# A minibinder interface on a TetR family regulator

The target was a TetR family transcriptional regulator from Nocardiaceae, possibly a single domain of it. The site was a mostly helical surface on which acidic side chains and arginines surrounded a few hydrophobic residues.

Target sequence: MPILNAGHTVAEHKSATRTRILRAFGEVLAREGWDGASFKAVAAQAGLTRTVIYNYYSDKSEMLLAWSAHEIERFLDLLEHKLAGMDDPREMLQTVVELVLFEFAGPHPVTPPVMSLIPNATKLEFTSQLNELEDVVYRILVEGERSGVFHLIDARSASRCILGCLDPHRQTLAEGGAVDEVVARVVPFVMGAVGALDREPHGEPGCATICDAGEDNSPTEP

Starting binder, a 92-residue minibinder: MPLTAEELMQRIDDLLNDPDIEELSEEEAQSRLNEIYDLIMELMFARGAGVGDPDFQAAFRGYHRARAMVLSGAAPSEAFDVLKKAVKKLKR

Predicted starting complex, target first:
Amino acid sequence: MPILNAGHTVAEHKSATRTRILRAFGEVLAREGWDGASFKAVAAQAGLTRTVIYNYYSDKSEMLLAWSAHEIERFLDLLEHKLAGMDDPREMLQTVVELVLFEFAGPHPVTPPVMSLIPNATKLEFTSQLNELEDVVYRILVEGERSGVFHLIDARSASRCILGCLDPHRQTLAEGGAVDEVVARVVPFVMGAVGALDREPHGEPGCATICDAGEDNSPTEP
Amino acid sequence: MPLTAEELMQRIDDLLNDPDIEELSEEEAQSRLNEIYDLIMELMFARGAGVGDPDFQAAFRGYHRARAMVLSGAAPSEAFDVLKKAVKKLKR
């Protein structure tokens, strides 16, 4: 089944009204929370009638799914743009972690825990988009492992764990926590978890010191 | 023996154009898509491209669209056509 962007069809992009509704929903959600994001409130914010909203969405859960998919697609587009042309897996992984944490701290920091609000049967499309985000991390990890920068037991599990470890920071950052301080703590944790090593021994003090000893010794593997 | 970039691209093309696609179950279609995904990854490495390469990013986005279509019950031929278009720029 297509994701909340209707399988990325032209129909999704033909509705300026749909985009207007979803923008209004996000604004009301950020201001009033889930309980305050009624069809009446969204209609007022969008400058539309409730009848118009009902032509697009049958209930708040459907609207939340559509809004969430719209936000995830926007984020995936931003991520794709930022990663374009990068070739260092460490920089790429850091960029993903930073952008996710920055997204949690954004001007509309309420990203409701969609999975807890939505029946399991209707979550499939939303989960598919989250799988796409996870796959971006997975591909970075595979590239890092092939190039010797990362050391992993299982890149797929690691990608899930990395994204999973970011979620606990959502509330703190949404409430105004300092994103740069969270980044400063989380990025080194993630790099440690993926077994990141310095590139060339001669370029880094710790590894270069071991390699510059002039012995045939390779760095000892753990 | 690792496959060359040309061999990898040929295998991707063969899997995308196999006439049996119309006969695949959802599970078989998903398995074929996953095989193509692995080949796209191998091709990326064989060409020295990185995960930030725009043509490979488009190919992987196309895989996810095709996978979502199969999971939603679309005909496998429709899903594979989406992926075929997404990998078009990988042909040299």
């Amino acid at each position: 089944m297509p994701i909340l962007n209707a399988g990325h069809t032209v129909a999704e992009h033909k509705s300026a009204t749909r985009t207007r509704i979803l923008r209004a929903f996000g604004e009301v959600l950020a201001r009033e929370g889930w309980d305050g994001a009624s069809f009446k409130a969204v209609a007022a914010q969008a400058g539309l009638t409730r009848t118009v909203i009902y032509n697009y969405y049958s209930d708040k859960s459907e609207m939340l799914l559509a809004w969430s998919a719209h936000e995830i697609e926007r984020f995936l587009d931003l991520l794709e743009h930022k990663l374009a042309g990068m070739d260092d897996p460490r920089e790429m992984l850091q960029t993903v972690v930073e952008l996710v944490l920055f997204e949690f701290a954004g001007p509309h920091p309420v990203t409701p825990p969609v999975m807890s609000l939505i029946p399991n049967a209707t979550k499939l499309e939303f989960t598919s988009q989250l799988n796409e985000l996870e796959d971006v991390v997975y591909r970075i990890l595979v590239e890092g492992e092939r190039s010797g920068v990362f050391h992993l037991i299982d890149a797929r599990s690691a990608s899930r764990c990395i994204l999973g470890c970011l979620d606990p920071h959502r509330q703190t950052l949404a409430e105004g926590g300092a994103v740069d301080e969270v980044v400063a703590r989380v990025v080194p944790f993630v790099m440690g978890a993926v077994g990141a090593l310095d590139r060339e021994p001669h370029g880094e003090p710790g590894c270069a010191t071991i390699c510059d000893a002039g012995e045939d010794n390779s760095p000892t593997e753990p | 023996m690792p496959l060359t970039a040309e061999e990898l691209m040929q295998r991707i093309d063969d899997l995308l154009n196999d006439p049996d696609i119309e006969e695949l179950s959802e599970e078989e279609a998903q398995s074929r898509l996953n095989e193509i995904y692995d080949l796209i990854m191998e091709l990326m490495f064989a060409r020295g491209a990185g995960v930030g390469d725009p043509d490979f990013q488009a190919a992987f986005r196309g895989y996810h669209r095709a996978r979502a279509m199969v999971l939603s019950g679309a005909a496998p031929s429709e899903a594979f056509d989406v992926l075929k278009k997404a990998v078009k720029k990988l042909k040299r």

All structures were models, and every gain or loss of binding was calculated rather than measured. Each step altered the best design so far, called the current lead, and was compared with it.

The binder met the target through helix 2, helix 3 and the loop between them. Helix 2 lay against target D135, R139 and R146, the loop reached G85 and M92, and helix 3 faced the acidic group of D77, E80 and E132.

## The loop and helix 3

The first step was G52R, at a binder loop glycine whose backbone was hydrogen-bonded to that of target G85. Predicted affinity was lower, and the variant had no reliable binding pose. Glycine allows close approaches and backbone angles that other residues resist, and this contact may have depended on that freedom.

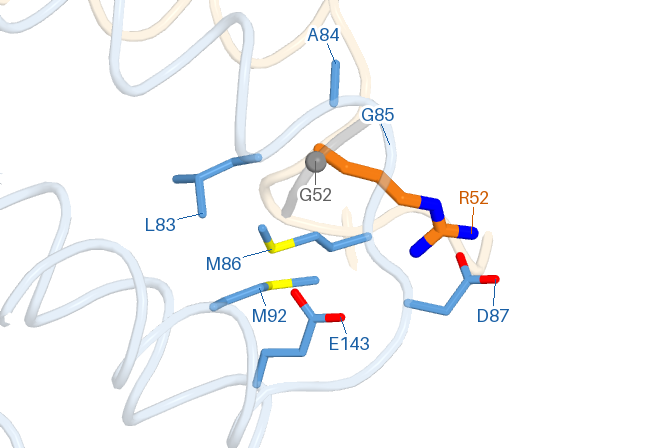
G52R near target G85, M86 and M92, with the old side chain in gray, the new one in orange and target residues in blue. The close-ups each come from a single predicted structure, whose polar contacts are dashed; some don't hold up in repeat predictions, and the text doesn't count them.

Binder H64, in helix 3, rested against target E132 and D135 and formed a hydrogen bond with D135. The replacement H64T scored below the current lead and could not be placed with confidence. Threonine can also donate a hydrogen bond, but it was probably too short to reach the same partner.

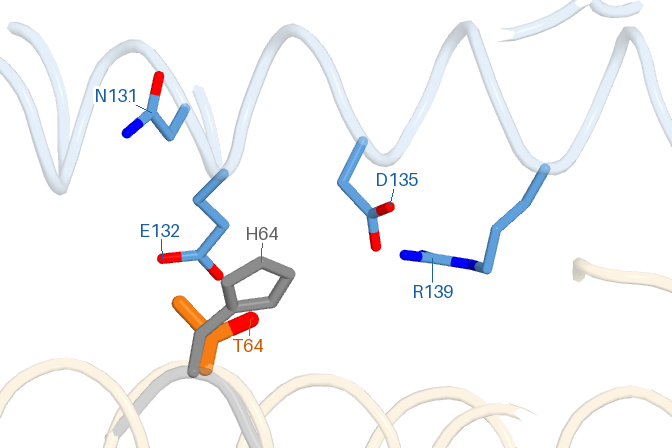
H64T overlaid on the earlier pose, near target E132 and D135.

V51Y altered a binder loop valine that nestled among target M92, R139, I140 and E143, with a backbone hydrogen bond to E143. The calculation disfavored it and gave no dependable pose. A space that suited valine may have been too tight for an aromatic ring.

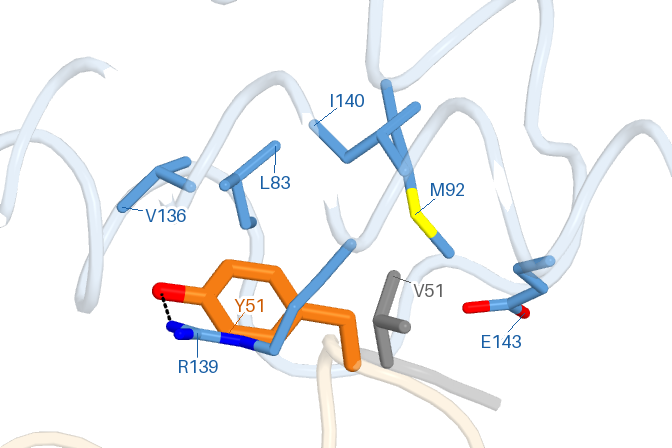
V51Y among target M92, R139, I140 and E143.

The next step combined V51K at the same position with M41I, where the methionine of binder helix 2 lay against target R139. The predicted effect was negative, and the binding mode was uncertain. Lysine would have brought a charge into partly hydrophobic surroundings, although either replacement could have caused the loss.

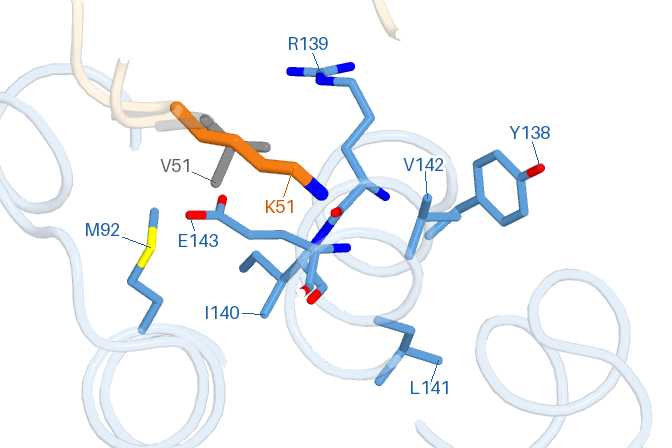
V51K overlaid on the earlier pose, near target M92, R139, I140 and E143.

Q57R and R61Y were made together in binder helix 3. Q57 had touched target E80, while R61 had formed salt bridges with D77, E80 and E132. The pair scored below the current lead, with no convincing pose. An arginine at 57 apparently could not make up for removing the one at 61, though the two effects were not separated.

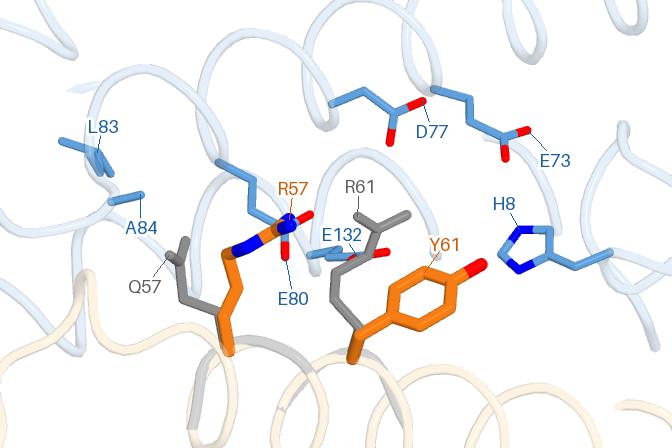
R61Y and Q57R overlaid on the earlier pose, near target D77, E80 and E132.

V51R placed arginine where the binder's valine had contacted target M92, I140 and their neighbors. Predicted affinity fell, and the model did not settle on a pose. Target E143 offered a possible charge partner, but the long side chain may have fitted poorly and been repelled by R139. The starting design remained the current lead.

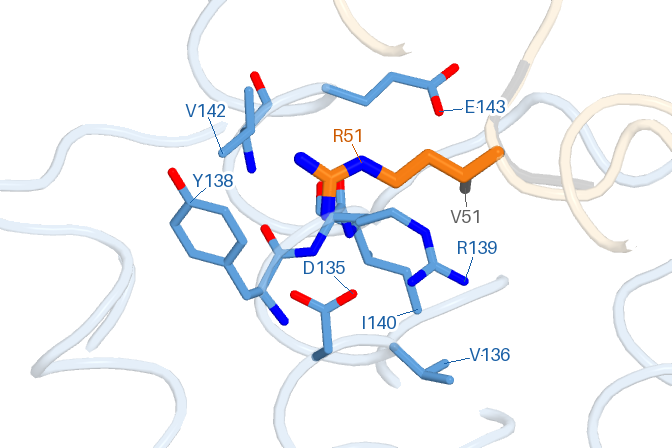
V51R overlaid on the earlier pose, near target R139, I140 and E143.

## Around the target's arginines

F45Y added a hydroxyl group to a ring in binder helix 2 that lay against target V142, E143 and R146. The calculation favored this replacement, and it became part of the current lead. The tyrosine retained contact only with R146, so new contacts did not explain the gain. A more polar ring may simply have suited this charged surface.

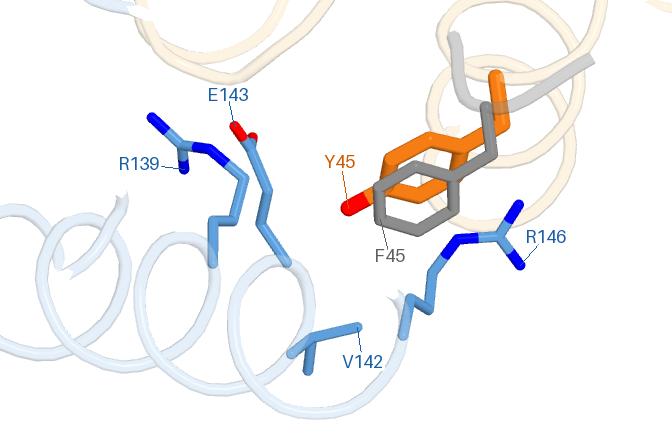
F45Y beside target V142, E143 and R146.

V51R was then tried in the design carrying Y45, where the binder's valine still sat among target M92, R139, I140 and E143. It scored far below the current lead and again lacked a reliable pose. Tyrosine, lysine and arginine are all larger and more polar than valine, and the results with them were consistent with a preference for a compact hydrophobic residue.

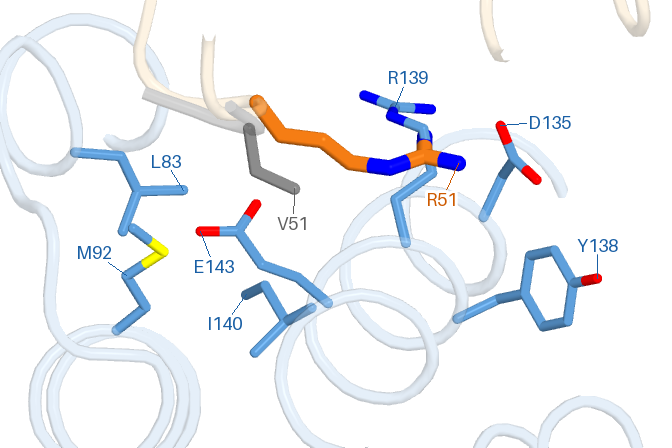
V51R in the Y45 design, overlaid on the earlier pose near target M92, R139 and E143.

Another step paired P54L with F60N in binder helix 3. P54 only grazed target E80, whereas F60 lay against R139. Predicted affinity was much lower, and no pose was well supported. Loss of the ring beside R139 was a plausible cause, but replacing the proline could also have disturbed the start of the helix.

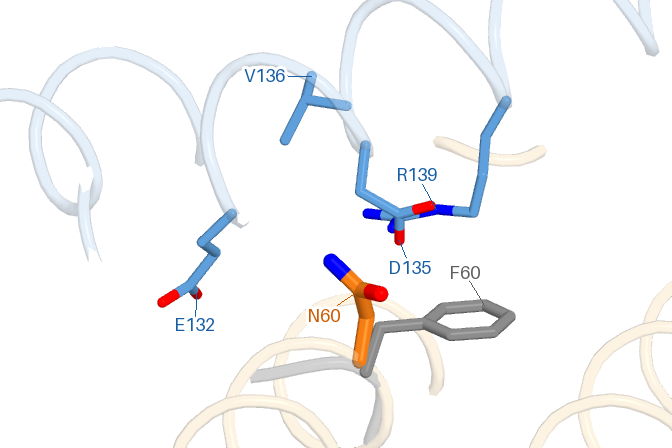
F60N overlaid on the earlier pose, near target D135, V136 and R139.

M41W exchanged the binder methionine that touched target R139 for tryptophan. The predicted effect was strongly negative, and the variant's placement was uncertain. Aromatic rings often stack well on arginine, but this bulky, rigid one may not have had room.

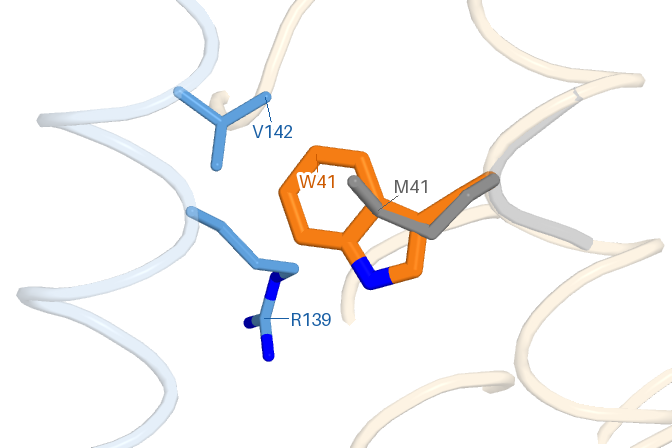
M41W overlaid on the earlier pose, near target R139 and V142.

## The acidic patch

In the current lead, the salt bridges of binder R61 reached target E73 as well as D77, E80 and E132. R61E reversed its charge. The calculation strongly disfavored the replacement and found no dependable pose. The likely reason was that attraction to the surrounding carboxylates had turned into repulsion.

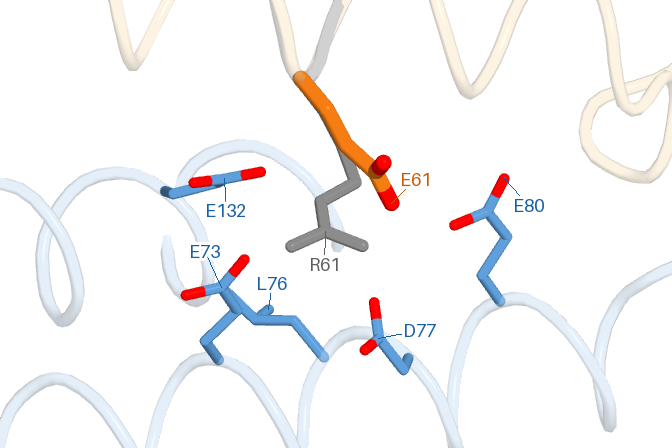
R61E overlaid on the earlier pose, among target E73, D77, E80 and E132.

R61W put a large, neutral side chain in place of the same salt-bridging binder arginine. This variant scored far below the current lead and could not be positioned reliably. Since tryptophan carries no negative charge, the result suggested that losing the positive charge was costly in itself, although shape may also have mattered.

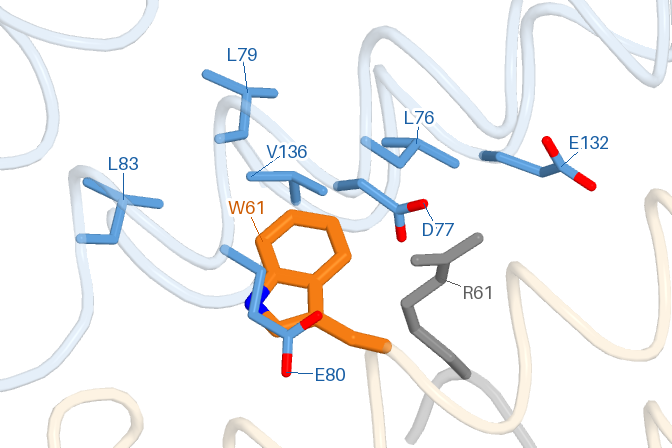
R61W near target L76, D77, E80 and E132.

With R61D, the binder arginine that had bridged the target's acidic patch gave way to a short acid. Predicted affinity dropped sharply, with no clear binding mode. Aspartate reaches less far than glutamate, but it presumably still faced like charges and could restore none of the salt bridges.

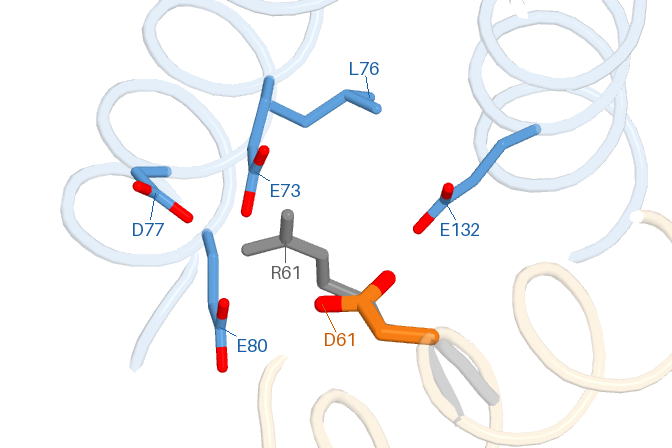
R61D overlaid on the earlier pose, among target E73, D77, E80 and E132.

Q57T and R61M formed the next step. Binder Q57 had rested on target E80 and hydrogen-bonded to its backbone, alongside the salt bridges of R61. The predicted effect was large and negative, and the pose was unresolved. Methionine keeps much of arginine's length and flexibility without its charge, so the result agreed with the others at 61, though Q57T may have contributed.

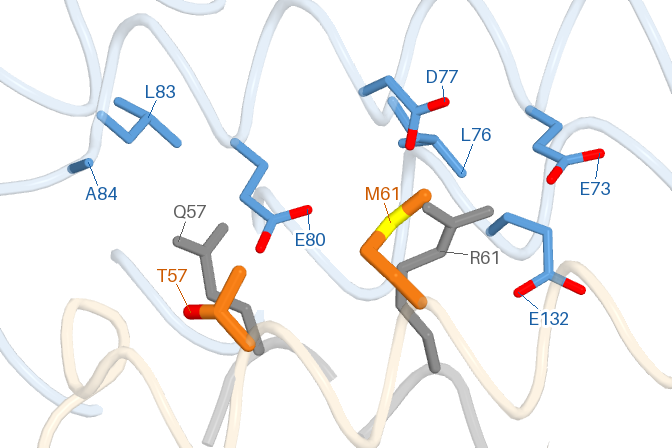
R61M and Q57T near target E73, D77, E80 and E132.

## Beside target R139

F60L changed only the binder phenylalanine that lay against target R139. It was strongly disfavored by the calculation and yielded no confident placement. Leucine is also hydrophobic, so greasiness alone appeared insufficient. Both leucine and the earlier asparagine lacked the broad aromatic face that can lie along an arginine side chain.

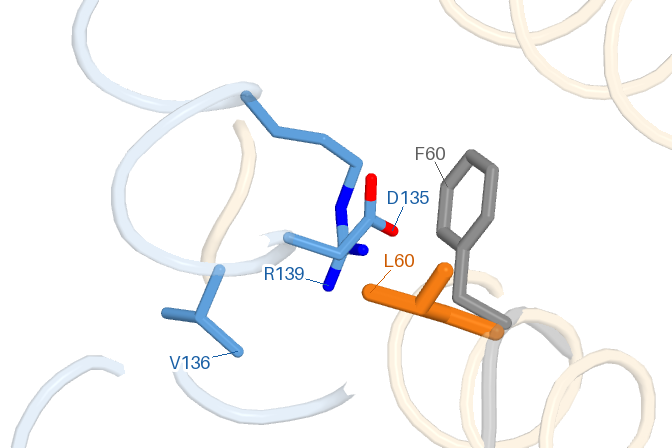
F60L overlaid on the earlier pose, near target D135, V136 and R139.

M41D introduced an acid where the binder's methionine had touched target R139. Predicted affinity was much higher, and the design carrying Y45 and D41 became the current lead. The aspartate made no persistent contact with the target in this model, and binder V51 ceased to pack against target E143, so direct contacts did not account for the gain. A small, negatively charged residue may have been attracted to target R139 and R146 from a distance, while avoiding the crowding suspected for tryptophan.

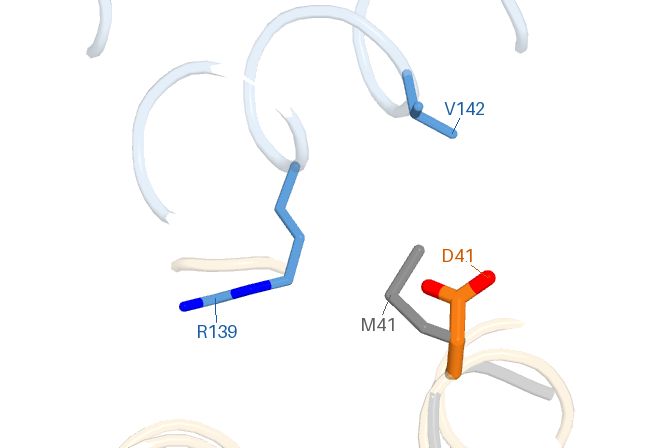
M41D near target R139 and V142.

## Beside target E80

A58D also introduced an acid, this time at an alanine of binder helix 3 that had no lasting contact with the target. It scored below the current lead, and alanine was retained. The new carboxylate lay close to target E80 and probably repelled it. Even a position that touched nothing could thus be sensitive to nearby charge.

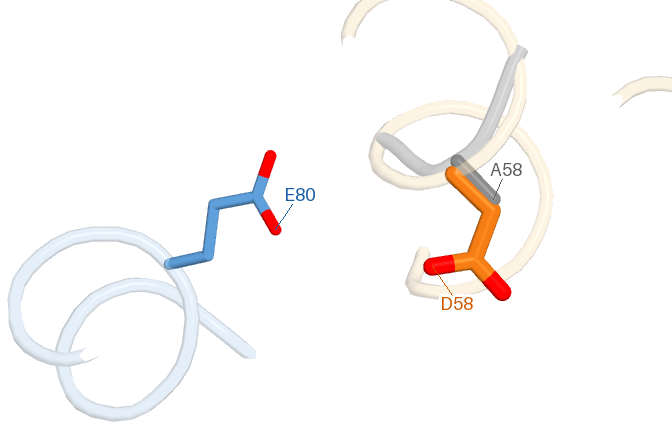
A58D beside target E80.

E22D and Q57F were made together. Binder E22 lay in a loop and made no steady target contact, while Q57 touched target E80 and hydrogen-bonded to its backbone. The predicted effect was positive, and both replacements were carried forward.

D22 likewise made no steady contact. F57 gave up the hydrogen bond but lay against target L79, E80 and V136. Binder R61 also gained contact with target L76 and a salt bridge to E73, which it had shown in an earlier lead. Covering hydrophobic surface with the new ring was the likelier source of the gain, but neither replacement was tested alone.

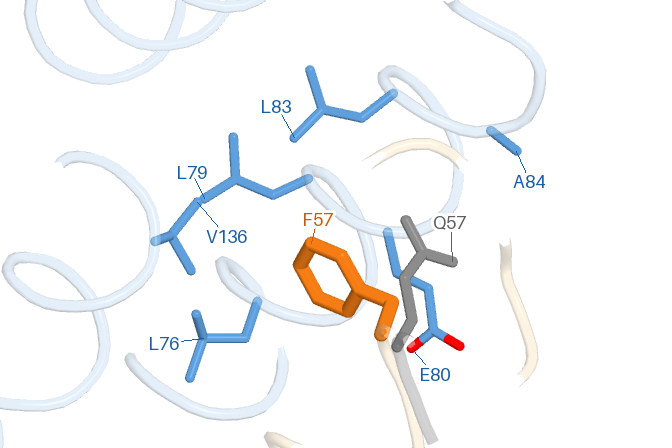
Q57F near target L76, L79, E80 and V136.

## What the target asks of a binder

The best design carried E22D, M41D, F45Y and Q57F. It scored far above the starting design, and its interface was predicted with confidence.

Final sequence: MPLTAEELMQRIDDLLNDPDIDELSEEEAQSRLNEIYDLIDELMYARGAGVGDPDFFAAFRGYHRARAMVLSGAAPSEAFDVLKKAVKKLKR

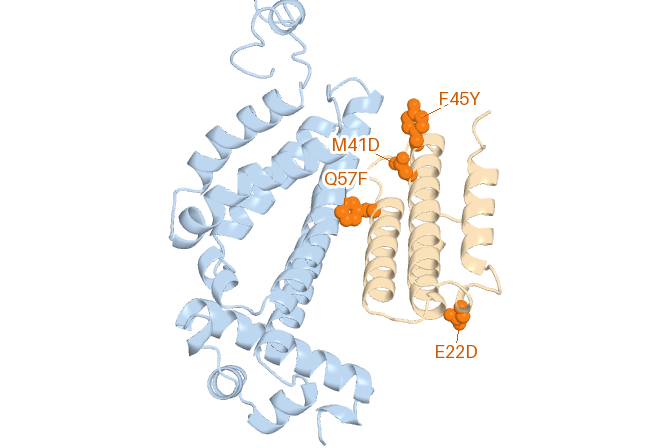
The final complex, with the target in pale blue, the binder in pale orange and the side chains that differ from the start as orange spheres.

The predictions favored matching charge to each side of the site. Opposite the target's acidic patch, they favored arginine at binder position 61, which bridged E73, D77, E80 and E132 in the final model, with binder R65 also pairing with E73. On the basic side, they favored aspartate at binder position 41, which in that model formed a salt bridge with target R146.

They also favored aromatic binder residues, with Y45 on target R146, F60 on R139 and, less certainly, F57 on L79 and V136. The binder loop did best with compact V51 against target M92 and I140, and with G52 against the backbone of G85. Binder H64 was preferred to threonine at target D135, which also hydrogen-bonded to the untested binder Y37.

The calculations argued against large or charged residues at binder positions 51 and 52, tryptophan at 41, loss of the ring at 60, loss of the positive charge at 61, and an acid at 58 or 61, where it would face the target's own carboxylates.